Mutating a nanobody against phage shock protein E

The target is phage shock protein E from Chitinophagaceae, possibly a single domain of it: MKTIQEIINSGEAMVIDVRTSSEFSIAHYPDAINIPLDELPKHLDQLKGSNKSIILYCRSGNRSGIGMNFLHQQGLKDVYNGGGLSDMLQYKN

The starting nanobody, numbered sequentially along its chain, is: QVQLVESGGGLVQVGGSLRLSCVVSGSIKNPILMGWYRQAPGKRREMVADIFNNGSTNYAGSVKGRFTISRDNAKKTSYLQMNNVKPEDTGVYYCRLSGSRSYWGQGTQVTVSS

Backbone model:
Amino acid sequence: MKTIQEIINSGEAMVIDVRTSSEFSIAHYPDAINIPLDELPKHLDQLKGSNKSIILYCRSGNRSGIGMNFLHQQGLKDVYNGGGLSDMLQYKN
Amino acid sequence: QVQLVESGGGLVQVGGSLRLSCVVSGSIKNPILMGWYRQAPGKRREMVADIFNNGSTNYAGSVKGRFTISRDNAKKTSYLQMNNVKPEDTGVYYCRLSGSRSYWGQGTQVTVSS
């Protein structure tokens, strides 16, 4: 079972911020991609095709938990809940 | 190797328009995300607009309705159409590609004058 820190250290993870674009523009995890939670289905083919570990985060972990469960139900298994932005910012990278 | 070349920056009058371009070359075939960021002196680099290879877009609240991002996947090019520019739009604009890591251009200066 991989930890969030191990996945970040790999350099091959895709970090996705599922907050709104307004929240993202103010502050976000370095190099994160913004896909608001309700838009996540529109990007499913792209996420499947990437073959990368995916870390989702939001403000507190609730939206990213929903997003992770959605992606798991769609067959993407290498998807993790990184919690909130503050949790993500505590990881070394 | 991946290279990003921005163009189209310069001086523009308040209320005017300017179009920025970013051409991607190198080994990346179809970048999932192309975007534009900007940095004013003494401020953080901030997101302006993102566009995915499926056409979906995101905008900062400060530019929504005034700026339009687009991309040409065949040319590996993104465009930022800046309309009704304001003094606070002054800064260096950086093209970004994103995935598991980000690639950045060298930046192009936009200066809005009265």

Every structure here, and every rise or fall in binding, is a computational estimate rather than a measurement.

Does S102R, in the binder's CDR3, push predicted affinity up or down? Down. Neither the starting design nor the variant can be placed reliably on the target, so no contact explains the loss. The starting design remains the parent, the best design so far and the basis of the next step.

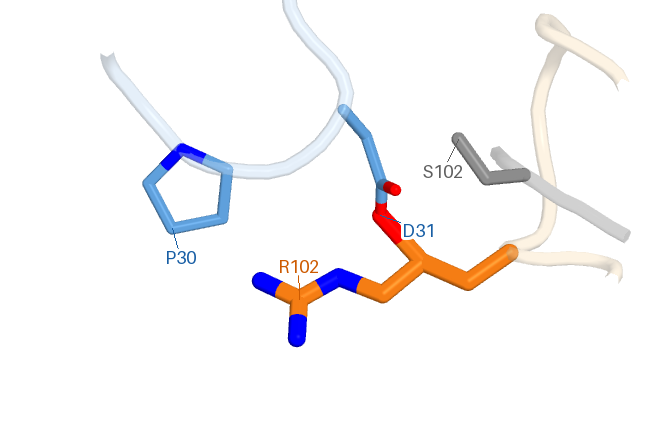
S102R beside target Pro30 and Asp31, with the old side chain gray, the new one orange and target residues blue. Throughout, dashed lines are the polar contacts of just the one model drawn; the description keeps to bonds found in a majority of the models.

Is S56Y, in CDR2, a mutation I'd regret ordering? Probably, since predicted binding gets worse. The binding position is uncertain with either the small serine or the large tyrosine, which leaves the cause open. Ser56 stays.

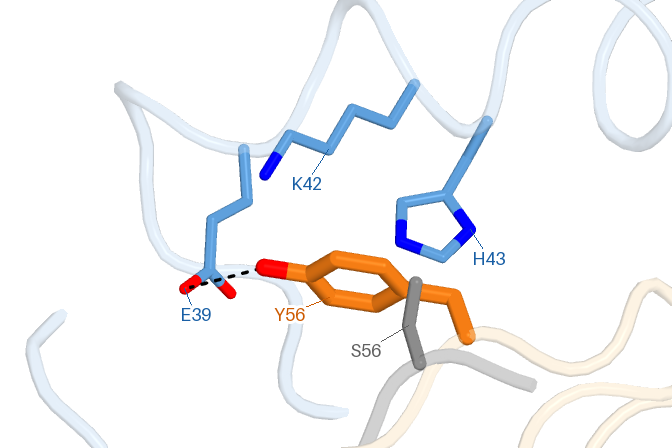
S56Y with target Glu39, Lys42 and His43.

Is the version with S56G in CDR2 and S98G in CDR3 a better binder than the parent? No, it is predicted to be poorer. Glycines tend to loosen loops, but there is still no trustworthy model of the complex, and neither mutation can be blamed separately. Both serines stay.

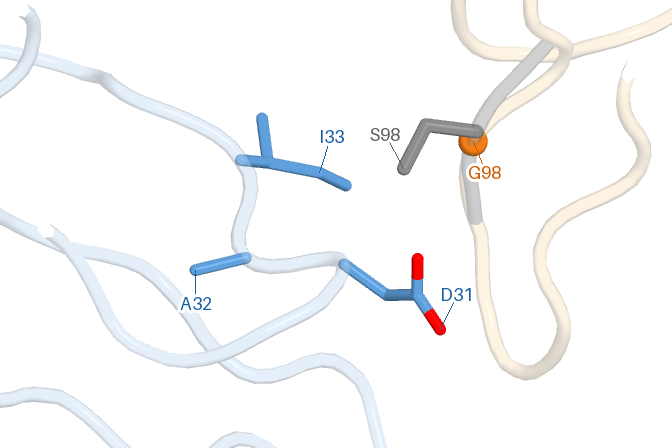
S98G with target Asp31, Ala32 and Ile33.

Would a variant with N58H in CDR2 and G99V in CDR3 outcompete the parent? Yes, the prediction is that it would. The nanobody now settles into a defined position. Its His58 rests against target Ser21, Pro36 and Glu39, and hydrogen-bonds to Glu39 and the backbone of Asn34. Its Val99 only grazes target Met14. Histidine offers both a flat ring and polar nitrogens, which suits this mixed surface, but the step cannot divide the credit between the mutations. Both enter the new parent.

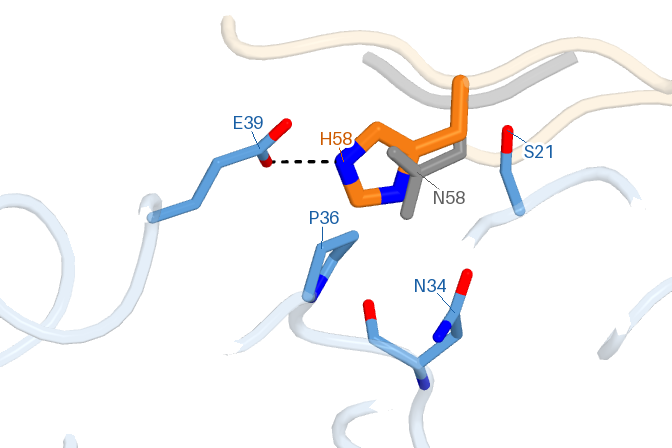
N58H with target Ser21, Asn34, Pro36 and Glu39.

Suppose someone swapped in S100E, in CDR3: would that be an upgrade? No, it is a large predicted downgrade. The binder's Ser100 lies against target Lys52, so a glutamate might seem to offer a salt bridge. Instead the model loses its defined binding position. Having an opposite charge nearby is apparently not enough, and Ser100 stays.

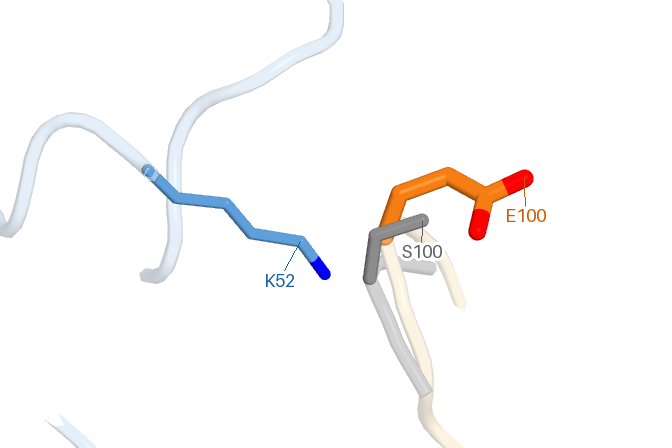
S100E with target Lys52.

Does S100A, at the same CDR3 position, raise predicted binding? It doesn't; it lowers it. Ser100 touches target Lys52, whereas the alanine variant cannot be placed with confidence. Alanine is essentially serine without the hydroxyl, so that small polar group may matter. The parent is unchanged.

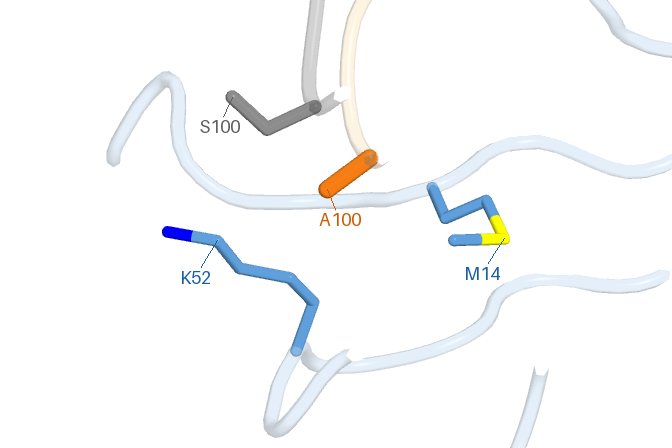
S100A with target Met14 and Lys52.

Which way does H58R, in CDR2, move the expected affinity? Down, and a long way. The parent's His58 fits against target Ser21, Pro36 and Glu39 and hydrogen-bonds to Asn34 and Glu39. With arginine, no dependable arrangement emerges. A long, flexible side chain may be a poor replacement for a compact ring here, so His58 stays.

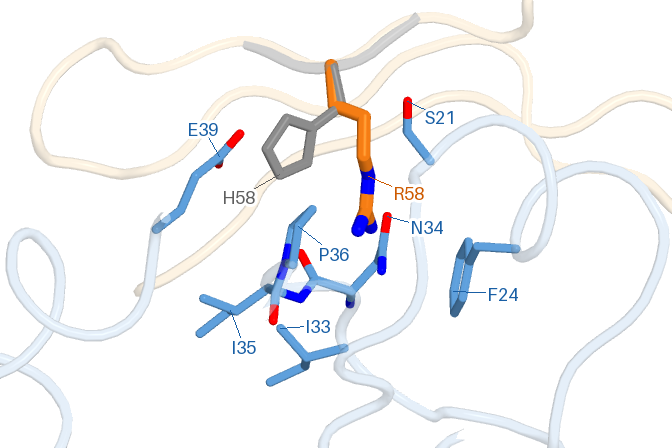
H58R laid onto the earlier design's pose, with target residues including Ser21, Asn34, Pro36 and Glu39.

Would I regret ordering S56T, in CDR2? No, it improves predicted binding. The binder's Ser56 brushes Lys42 and His43 on a target helix, and Thr56 brushes Glu39 as well. Such light contacts explain little, though threonine's extra methyl may fill a little space or steady the loop while keeping the hydroxyl. Thr56 joins the parent.

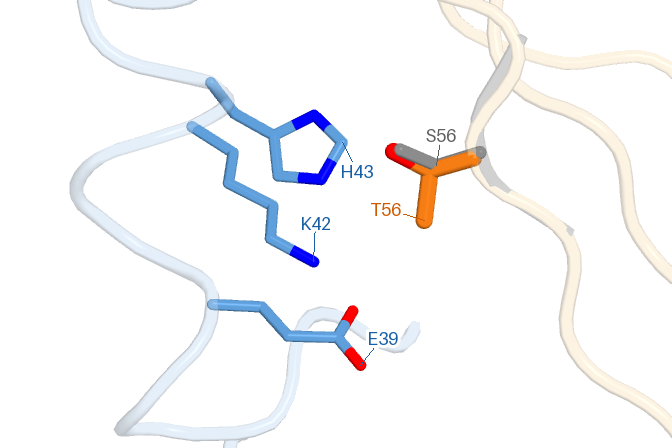
S56T with target Glu39, Lys42 and His43.

Does I32F, in CDR1, make a better binder than the parent? Yes, a far better one by prediction. The binder's Ile32 touches target Met14, Ile33 and Gln46. Phe32 gives up Met14, keeps the other two and adds Ile35 and His43. The broad ring spans the isoleucines of a target strand and the neighboring helix, plausibly burying more nonpolar surface. Phe32 is carried forward.

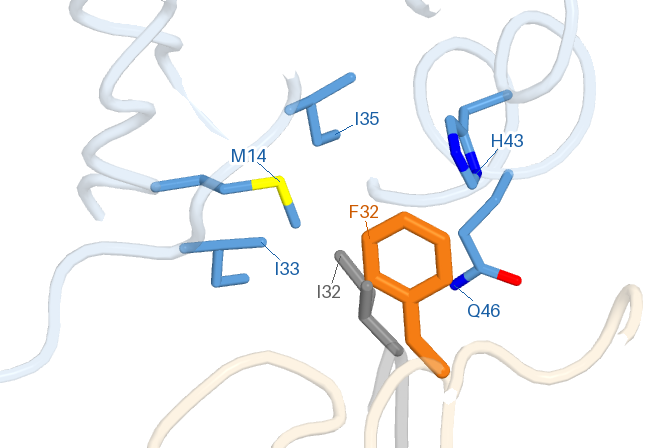
I32F with target Met14, Ile33, Ile35, His43 and Gln46.

With Thr56 and Phe32 in place, would an H58R variant outcompete the parent? No, it is expected to lose. The binder's Arg58 keeps histidine's contact with target Pro36, forms a salt bridge with Glu39 and hydrogen-bonds to Asn34, but it leaves Ser21. Contacts also shift elsewhere: binder Phe32 trades target His43 for Leu47, and the framework residues Tyr37 and Met47 lose target His28 and Phe24, respectively. The salt bridge seems not to repay the altered fit, and His58 stays.

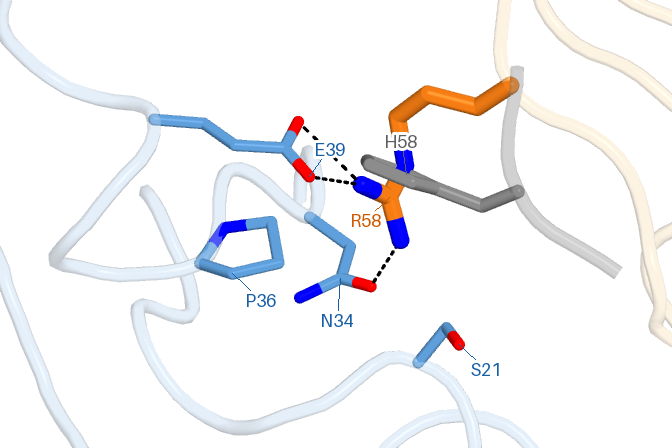
H58R with target Ser21, Asn34, Pro36 and Glu39.

Suppose F32L in CDR1 and R96D in CDR3 went in together: would that be an upgrade? No, the prediction is a steep downgrade, with no reliable placement left. In the parent, Phe32 covers target Ile33, Ile35, His43 and Gln46, while Arg96 lies against target Asp31 and hydrogen-bonds to the backbone of Asp31 and Ala32. Leucine offers less surface, and aspartate's short side chain cannot donate those bonds and may repel Asp31. Either change could be responsible, and neither is kept.

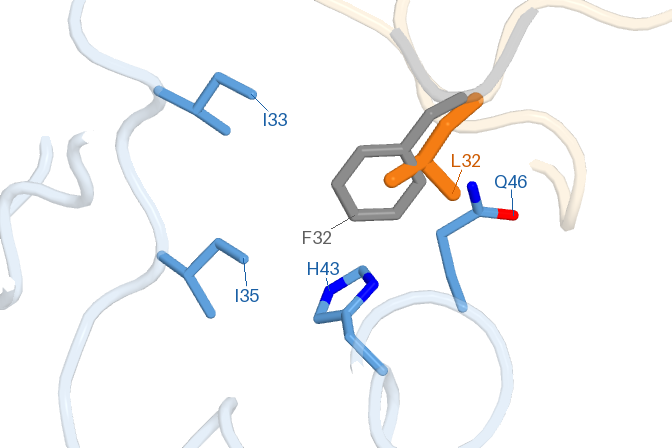
F32L laid onto the earlier design's pose, with target Ile33, Ile35, His43 and Gln46.

Does T56Y, in CDR2, raise the computed affinity? It doesn't; it lowers it. The binder's Thr56 skims target Glu39, Lys42 and His43, while Tyr56 leans more fully on the latter two. Elsewhere some contacts form, but binder Phe32, Tyr37 and Met47 lose target His43, His28 and Ser25, respectively. The bulky ring may gain local contact by nudging the rest of the interface out of place. Thr56 stays.

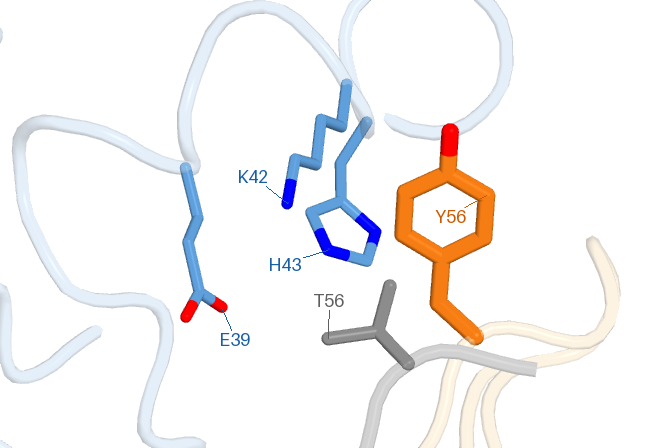
T56Y with target Glu39, Lys42 and His43.

On the present parent, does S100A in CDR3 push predicted affinity up or down? Down. This time the complex stays well defined, and the binder's Ala100 touches target Lys52 just as serine does. The contacts do not explain the loss, though the hydroxyl may help with solvation or loop shape. Ser100 stays.

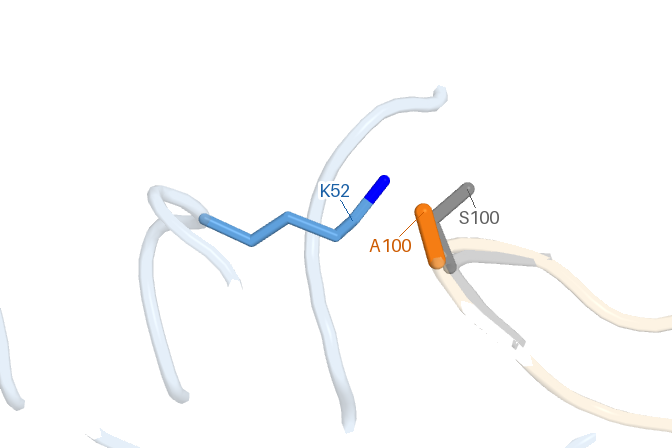
S100A with target Lys52.

Is S102H, in CDR3, something I'd regret ordering? Probably, as modelled binding gets worse. The binder's Ser102 touches target Asp31. Histidine keeps that contact, adds a hydrogen bond to the Asp31 backbone and reaches Ile33, but over in CDR2, binder Asn53 loses its hydrogen bond to target Gln46. Since arginine also fared worse here, a larger side chain may cost more than it adds. Ser102 stays.

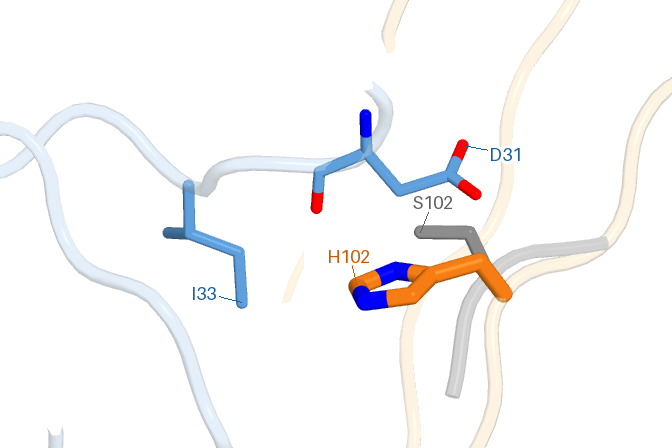
S102H with target Asp31 and Ile33.

Is the S98F version, altered in CDR3, a better binder than the parent? Yes, it is predicted to be better. The binder's Ser98 hardly reaches target Ile33, whereas Phe98 sits against both Ile33 and Met14. These nonpolar strand residues are natural partners for an aromatic ring, which probably extends the patch that binder Phe32 covers. Phe98 joins the parent.

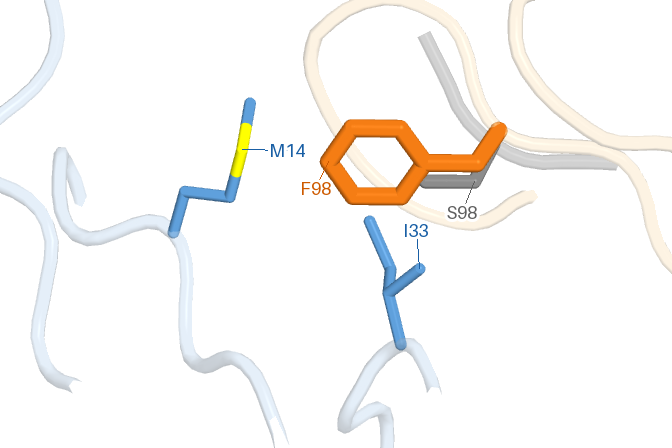
S98F with target Met14 and Ile33.

Would H58N, restoring the original CDR2 residue, outcompete the parent? No, it is predicted to lose. The binder's Asn58 still touches target Ser21 and hydrogen-bonds to the Asn34 backbone, but it lacks histidine's contacts with Pro36 and Glu39. Elsewhere, despite some new contacts, binder Phe32 slips off target Ile35 and His43, and Phe98 leaves Met14. This suggests that His58 contributes in its own right, perhaps by holding the whole interface in register, and it stays.

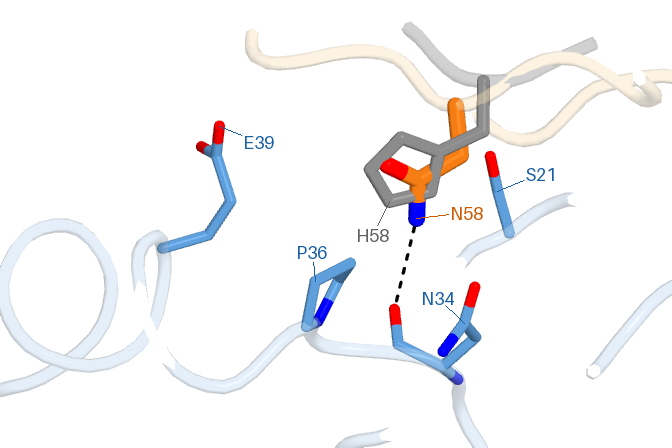
H58N with target Ser21, Asn34, Pro36 and Glu39.

The best design overall carries I32F, S56T, N58H, S98F and G99V. It has a confidently modelled interface and is predicted to bind far better than the start: QVQLVESGGGLVQVGGSLRLSCVVSGSIKNPFLMGWYRQAPGKRREMVADIFNNGTTHYAGSVKGRFTISRDNAKKTSYLQMNNVKPEDTGVYYCRLFVSRSYWGQGTQVTVSS

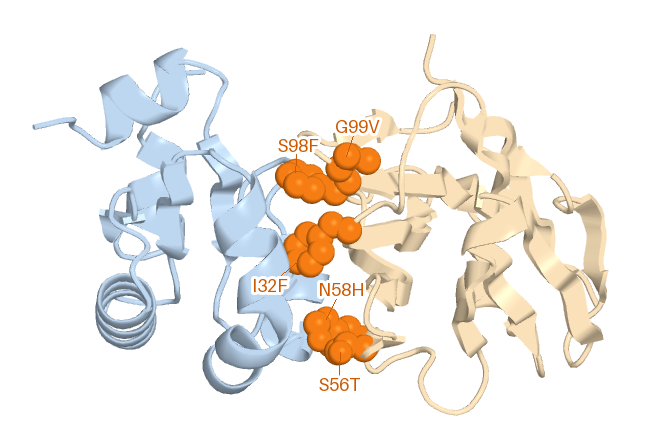
The whole final complex, with the target pale blue, the binder pale orange and the side chains that differ from the start as orange spheres.

The predictions favor aromatic cover for the target's nonpolar strand residues Met14, Ile33 and Ile35 and the adjacent His43. Phenylalanines at binder positions 32 and 98 supply it, alongside the unchanged Leu33 and Phe52. At binder position 58 they favor histidine, the only residue tried that touches target Ser21, Pro36 and Glu39 together.

Around this core, binder Met47 rests on target Ser21, Phe24 and Ser25. Hydrogen bonds run from binder Arg96 to the backbone of target Asp31 and Ala32, from Trp104 to Asp31, from Asn54 to the Lys42 backbone, and from the Ser100 backbone to Lys52. These look worth preserving, although the roles of Met47, Arg96, Trp104 and Asn54, like that of Val99, are never tested singly.

At the edges, the predictions favor small hydroxyl side chains on the binder: threonine at 56 and serine at 100 and 102. They disfavor bulk at 56 and 102, alanine or glutamate at 100, arginine or asparagine at 58, and the pairing of F32L with R96D. An added salt bridge or hydrogen bond is best judged together with the contacts lost elsewhere.